# Single changes to a nanobody against a Coriobacteriia HMA domain

A methionine lies in the middle of this binding site, on a strand of the target between a helix and a second strand. The target is an HMA domain-containing protein from Coriobacteriia, possibly represented here by just one domain, and the binder is a 124-residue nanobody. All structures and binding outcomes below came from a prediction model, and none was measured experimentally.

Target sequence: MTVETLKVTGMHCPKCTARVEKAVGVLDGVMGVAADFEADKVELTYDGQPSTLAAVKAAIAAEDFVVEK

Starting nanobody: QVKLEESGGGLVQAGGSLRLSCAASERDDSLNFAAWFRQAPGAEREFVAVINWRFDKTYYADSVKGRFTISRDNAKVTVYLQMNNLKREDTAVYFCAVRENKLFSTEPEAYDYWGQGTQVTVSS

Co-folded model of the target and the binder:
Amino acid sequence: MTVETLKVTGMHCPKCTARVEKAVGVLDGVMGVAADFEADKVELTYDGQPSTLAAVKAAIAAEDFVVEK
Amino acid sequence: QVKLEESGGGLVQAGGSLRLSCAASERDDSLNFAAWFRQAPGAEREFVAVINWRFDKTYYADSVKGRFTISRDNAKVTVYLQMNNLKREDTAVYFCAVRENKLFSTEPEAYDYWGQGTQVTVSS
């Protein structure tokens, strides 16, 4: 299992982080996710596959938040 | 404070099945993972299975994959371990544990609350 921290801006409230956590947490290969709008980050534990990480980034962007890094 | 109570252990013949239950004293939405660990005499506590309560994601130790299934009830107060095709090496005290952190772990020290354990003994 791999831990990854993504810088994600545009989240401003608990509803934003809940949307991110739901969109990411359901993806195959993701085992856990924590979004923090005060720190502009999304942390995840996942299977380490580049395709999983790409899907995570795409899911966050689809919720209209900005993934930096 | 969450209290955990395991049940369902016992003596079973090799190839048999058991279902373990772990009842939480209260529902707590801050708890994100529930897991089973086991400890054989003279050994360290080892990871068996974990479930993410929010997304029903599961992960298993290689030694039990395909034979054991972790699940939970709809009220999110009970976690189960269905153990099929039991082997003598599955003999151990089985512990349930819960984790508040939203990030996955298989390490015992990452778990916040523990049950007292239930004995599973597999005979030939």

Numbering runs sequentially along each chain, without an antibody scheme. In the starting model, the nanobody's N52 hydrogen-bonded to the backbone of that methionine, M31. Also in CDR2, R54 and F55 faced the target helix spanning E21 to V26, K57 reached the following loop, and Y59 touched the target's M1. From CDR3, K102, L103 and F104 lay along the target's strands. Each variant was compared with the parent sequence, meaning the best design up to that point.

## F33V

Predicted affinity fell sharply with F33V in CDR1. The phenylalanine had only grazed the target's M31 and G32, yet with valine the model could not place the nanobody with confidence. Such slight contacts do not explain the loss, although the ring may help support the neighbouring loops.

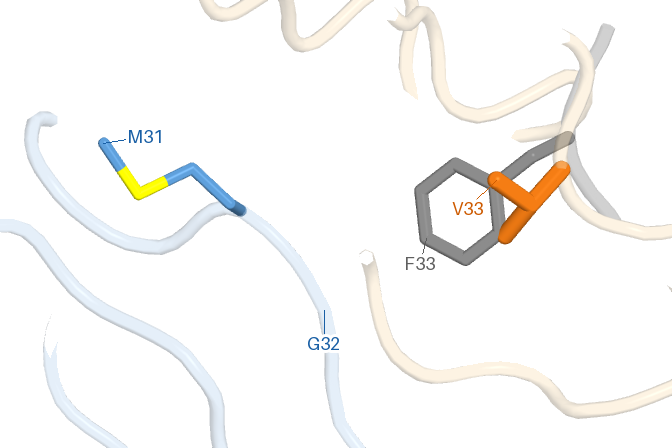
F33V beside target M31 and G32, with the old side chain in gray, the new one in orange and target residues in blue. These views use one predicted model apiece and draw its polar contacts as dashes; only those that persist from model to model count as bonds in the text.

## F104W

Introducing F104W in CDR3 caused a large fall in predicted affinity. F104 had rested against the target's M1, M31 and T45, with a backbone hydrogen bond to T45. Tryptophan left no reliable pose, perhaps because its larger ring was hard to accommodate.

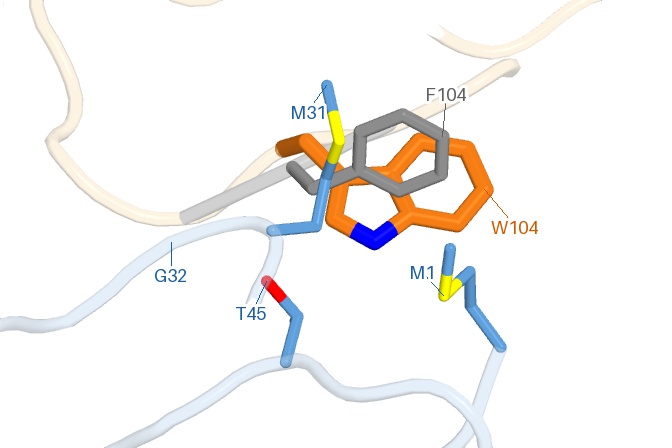
F104W with target M1, M31, G32 and T45.

## F55Y

With F55Y in CDR2, predicted affinity fell. Tyrosine kept the phenylalanine's packing against K22, G25 and V26 of the target helix and added a hydrogen bond to the backbone of E21. However, the nanobody's R54 lost its salt bridge to E21, which suggests that the new bond displaced a more useful interaction.

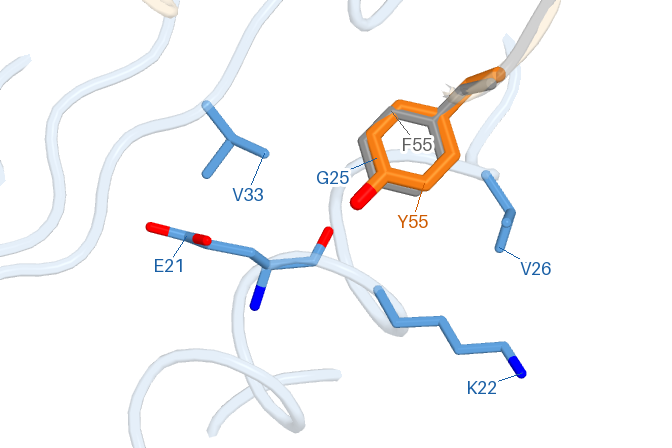
F55Y with target E21, K22, G25, V26 and V33.

## K57M

The CDR2 change K57M lowered predicted affinity steeply. Lysine had hydrogen-bonded to the target backbone at G25, L27 and V30 while lying against M31. Methionine touched D28, V30 and M31 but could not donate those bonds. Backbone carbonyls at the end of a helix suit a positive amine, and nonpolar contact was apparently a poor substitute.

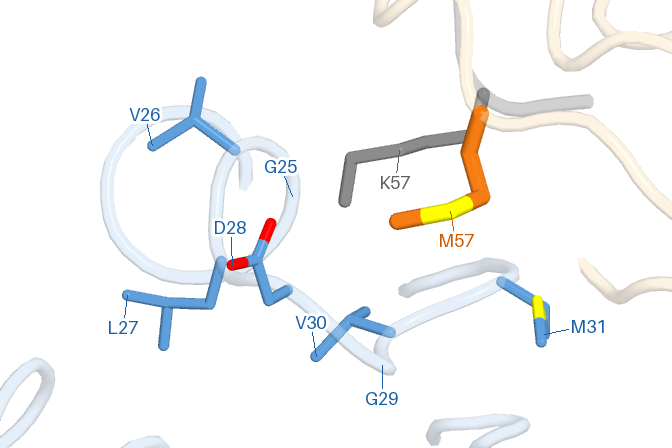
K57M with the target stretch from G25 to M31.

## F33Y

Predicted affinity was essentially unchanged by F33Y, and the parent sequence was retained. Tyrosine brushed the target's M31 and G32 as phenylalanine had. In CDR3, K102 lost its backbone pairing with target V33, and L103 lost contact with target V33 and L44, at no evident cost. Keeping an aromatic ring may have been sufficient.

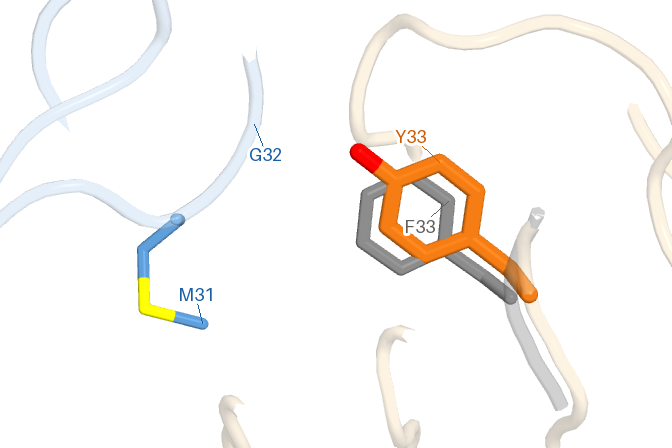
F33Y with target M31 and G32.

## F33G

Removing the side chain through F33G made predicted affinity fall. Glycine had no persistent contact with the target, the nanobody's F55 shifted from target V26 to target V33, and K102 lost its backbone pairing. These distant effects were consistent with the ring supporting other loops. Glycine nevertheless cost less than valine, so lost volume was unlikely to be the whole cause.

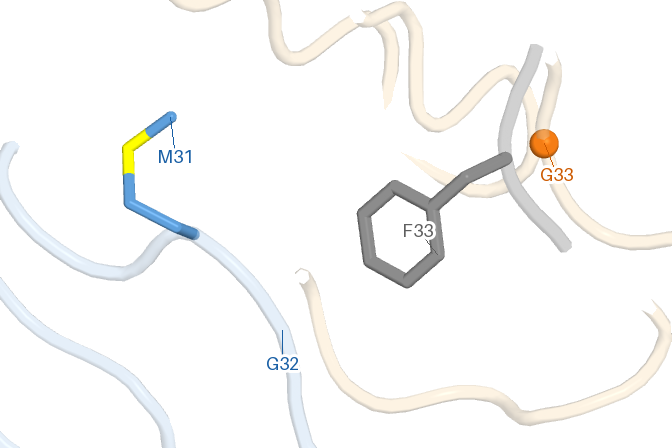
F33G with target M31 and G32.

## W53L

Predicted affinity rose with W53L in CDR2, and this variant became the parent sequence. Neither tryptophan nor leucine touched the target consistently, but the adjacent R54 gained a hydrogen bond to the backbone of target V33. The smaller residue may have let the loop settle more favorably.

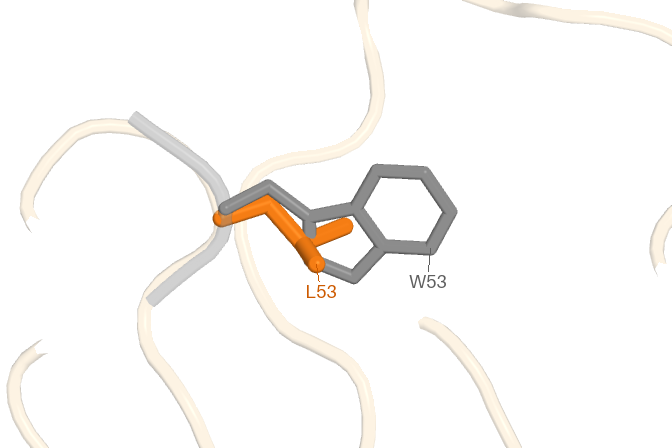
W53L, with no target residue near enough to be drawn.

## K102D

A large fall in predicted affinity followed K102D in CDR3. Lysine had lain against the target's E21 and A34, forming a salt bridge with E21 and pairing backbone to backbone with V33. Aspartate kept only the A34 contact and put a negative charge near E21. The nanobody's L103 also lost contact with target V33 and L44, and F104 lost its bond to T45. Charge repulsion probably unsettled this whole stretch.

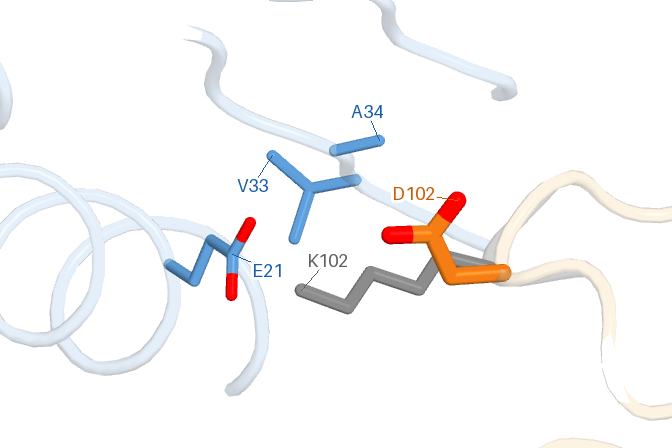
K102D with target E21, V33 and A34.

## F33I

F33I reduced predicted affinity greatly. In this parent sequence the phenylalanine rested on target M31, whereas isoleucine made no lasting contact. The hydrogen bonds from the nanobody's R54 and K102 to target V33 disappeared, as did that from F104 to T45. Isoleucine and valine both fared worse than glycine, suggesting that branching next to the backbone fits badly here.

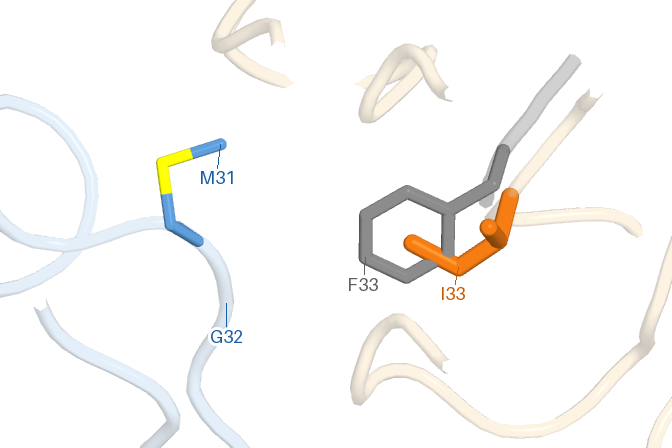
F33I with target M31 and G32.

## F104W alongside L53

On the parent sequence carrying L53, F104W again made predicted affinity fall sharply. This time a pose was obtained, in which tryptophan preserved the packing on target M1, M31 and T45 and the backbone bond to T45. The contacts therefore did not explain the fall, and crowding remained only a possibility.

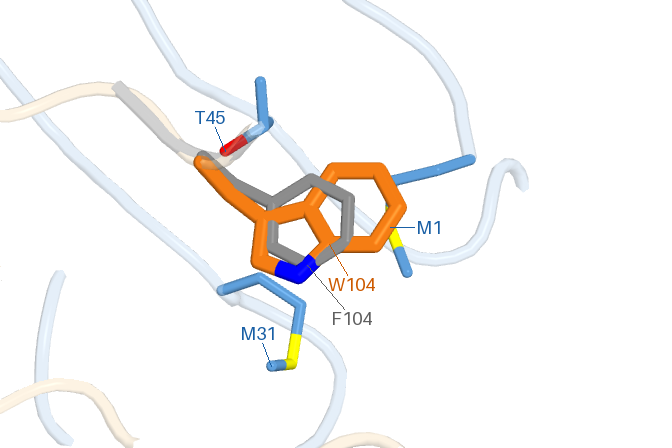
F104W with target M1, M31 and T45.

## F55N

Predicted affinity dropped steeply with F55N. Phenylalanine had covered the target's K22, G25 and V26, and asparagine gave no dependable model of the complex. Glycine leaves a flat patch on a helix, which a nonpolar ring probably covers much better than a short amide.

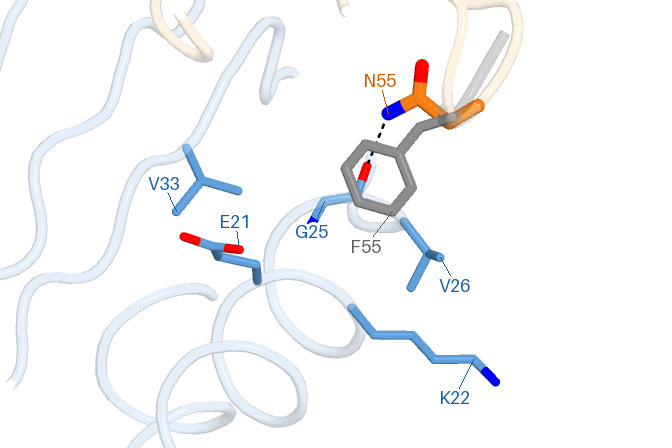
F55N with target E21, K22, G25, V26 and V33.

## L103S

L103S in CDR3 left predicted affinity about level and was not carried forward. Leucine had packed against the target's V33, A34, E43 and L44, whereas serine hydrogen-bonded to E43. The backbone bonds made by the nanobody's K102 and F104 were both lost. The new polar interaction may have offset these losses.

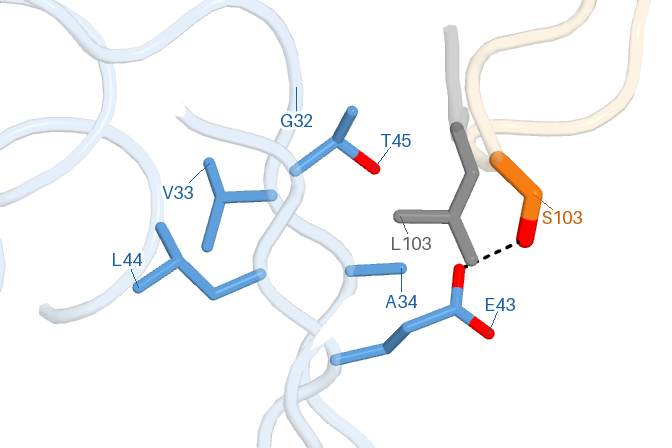
L103S with target G32 to A34 and E43 to T45.

## Y59W

Enlarging this CDR2 residue through Y59W lowered predicted affinity. Both rings lay against the target's M1 and M31, while the nanobody's K57 exchanged its backbone partner V30 for V26. The extra bulk reached no new target residue, but the contacts gave no clear reason for the fall.

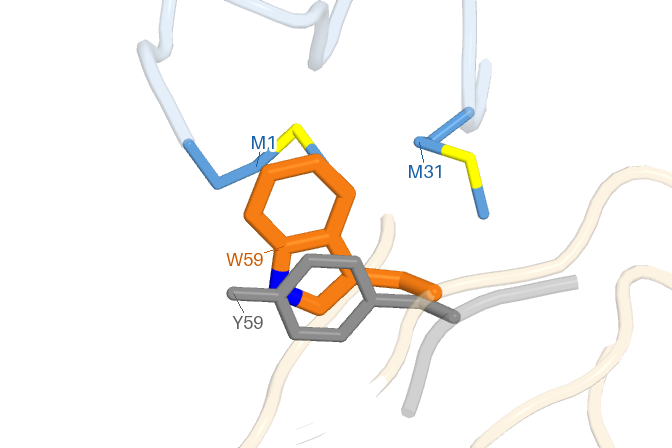
Y59W with target M1 and M31.

## S105D

S105D in CDR3 raised predicted affinity and joined L53 in the parent sequence. Neither serine nor aspartate maintained contact with the target, so the contacts did not account for the rise. An effect on loop conformation was possible but unproven.

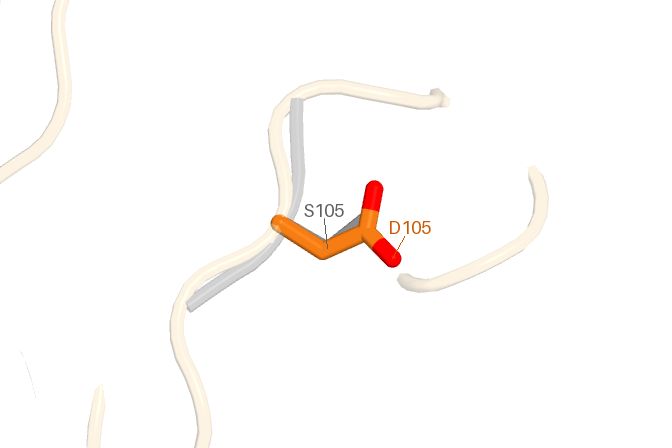
S105D, with no target residue within drawing range.

## L103V

Predicted affinity declined with L103V. Leucine had reached the target's V33, E43 and L44, but the shorter valine touched only E43, and the backbone bonds of the nanobody's K102 and F104 were lost. Serine had lost the same bonds without a net penalty. Valine may have fared worse because it gave up packing and could not hydrogen-bond to E43 in return.

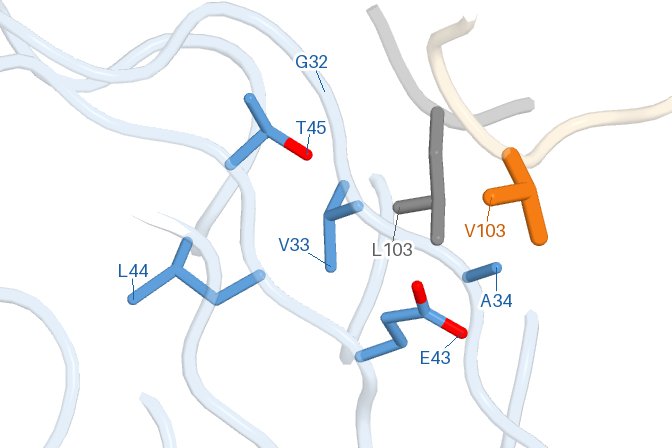
L103V with target G32 to A34 and E43 to T45.

## F104A

With F104A, predicted affinity rose, and the change was kept. Alanine gave up packing on target T45 but retained the backbone bond to it and still touched M1 and M31. The nanobody's K57 switched from V30 to V26, although the same switch had accompanied a fall with Y59W. Together with the tryptophan results, this suggested that position 104 benefits from less bulk, with the backbone doing much of the work.

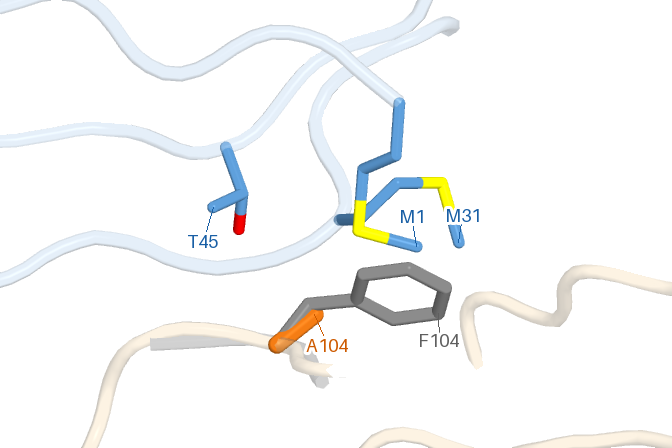
F104A with target M1, M31 and T45.

## The resulting design

The best design carried W53L, S105D and F104A. Its predicted affinity was far above that of the starting nanobody, and its interface was modelled with confidence.

Final nanobody: QVKLEESGGGLVQAGGSLRLSCAASERDDSLNFAAWFRQAPGAEREFVAVINLRFDKTYYADSVKGRFTISRDNAKVTVYLQMNNLKREDTAVYFCAVRENKLADTEPEAYDYWGQGTQVTVSS

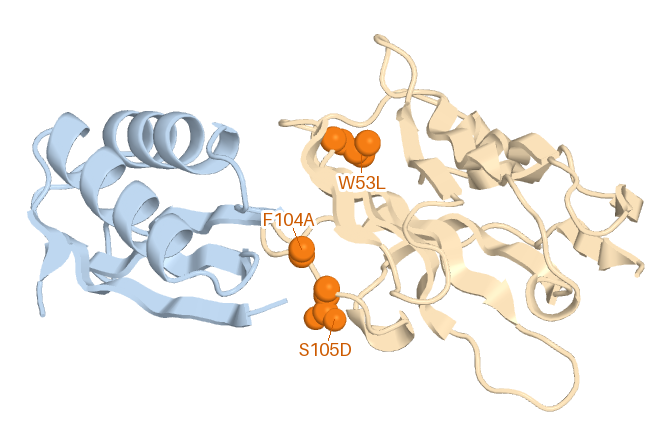
The final complex, with the target in pale blue, the nanobody in pale orange and the changed side chains as orange spheres.

## What the predictions favor

Along the target helix, the predictions favor a phenylalanine at binder position 55 to cover K22, G25 and V26. They also favor positive side chains around it: K102 and R54 for the target's E21, and K57 for the backbone carbonyls where the helix ends. Aspartate at 102, methionine at 57 and asparagine at 55 were strongly disfavored, and tyrosine at 55 less so.

Around target M31, the preferred binder residues are phenylalanine or tyrosine at 33, tyrosine at 59 and a small alanine at 104 that keeps its backbone bond to T45. N52 bonds to the M31 backbone but was never varied. At 103, leucine packing across the strands and serine bonding to target E43 are about equally acceptable. The predictions argue against tryptophan at 59 or 104, valine at 103, and valine, isoleucine or glycine at 33. Just outside the contact surface, they favor leucine at 53 and aspartate at 105, so residues that do not touch this target also deserve attention.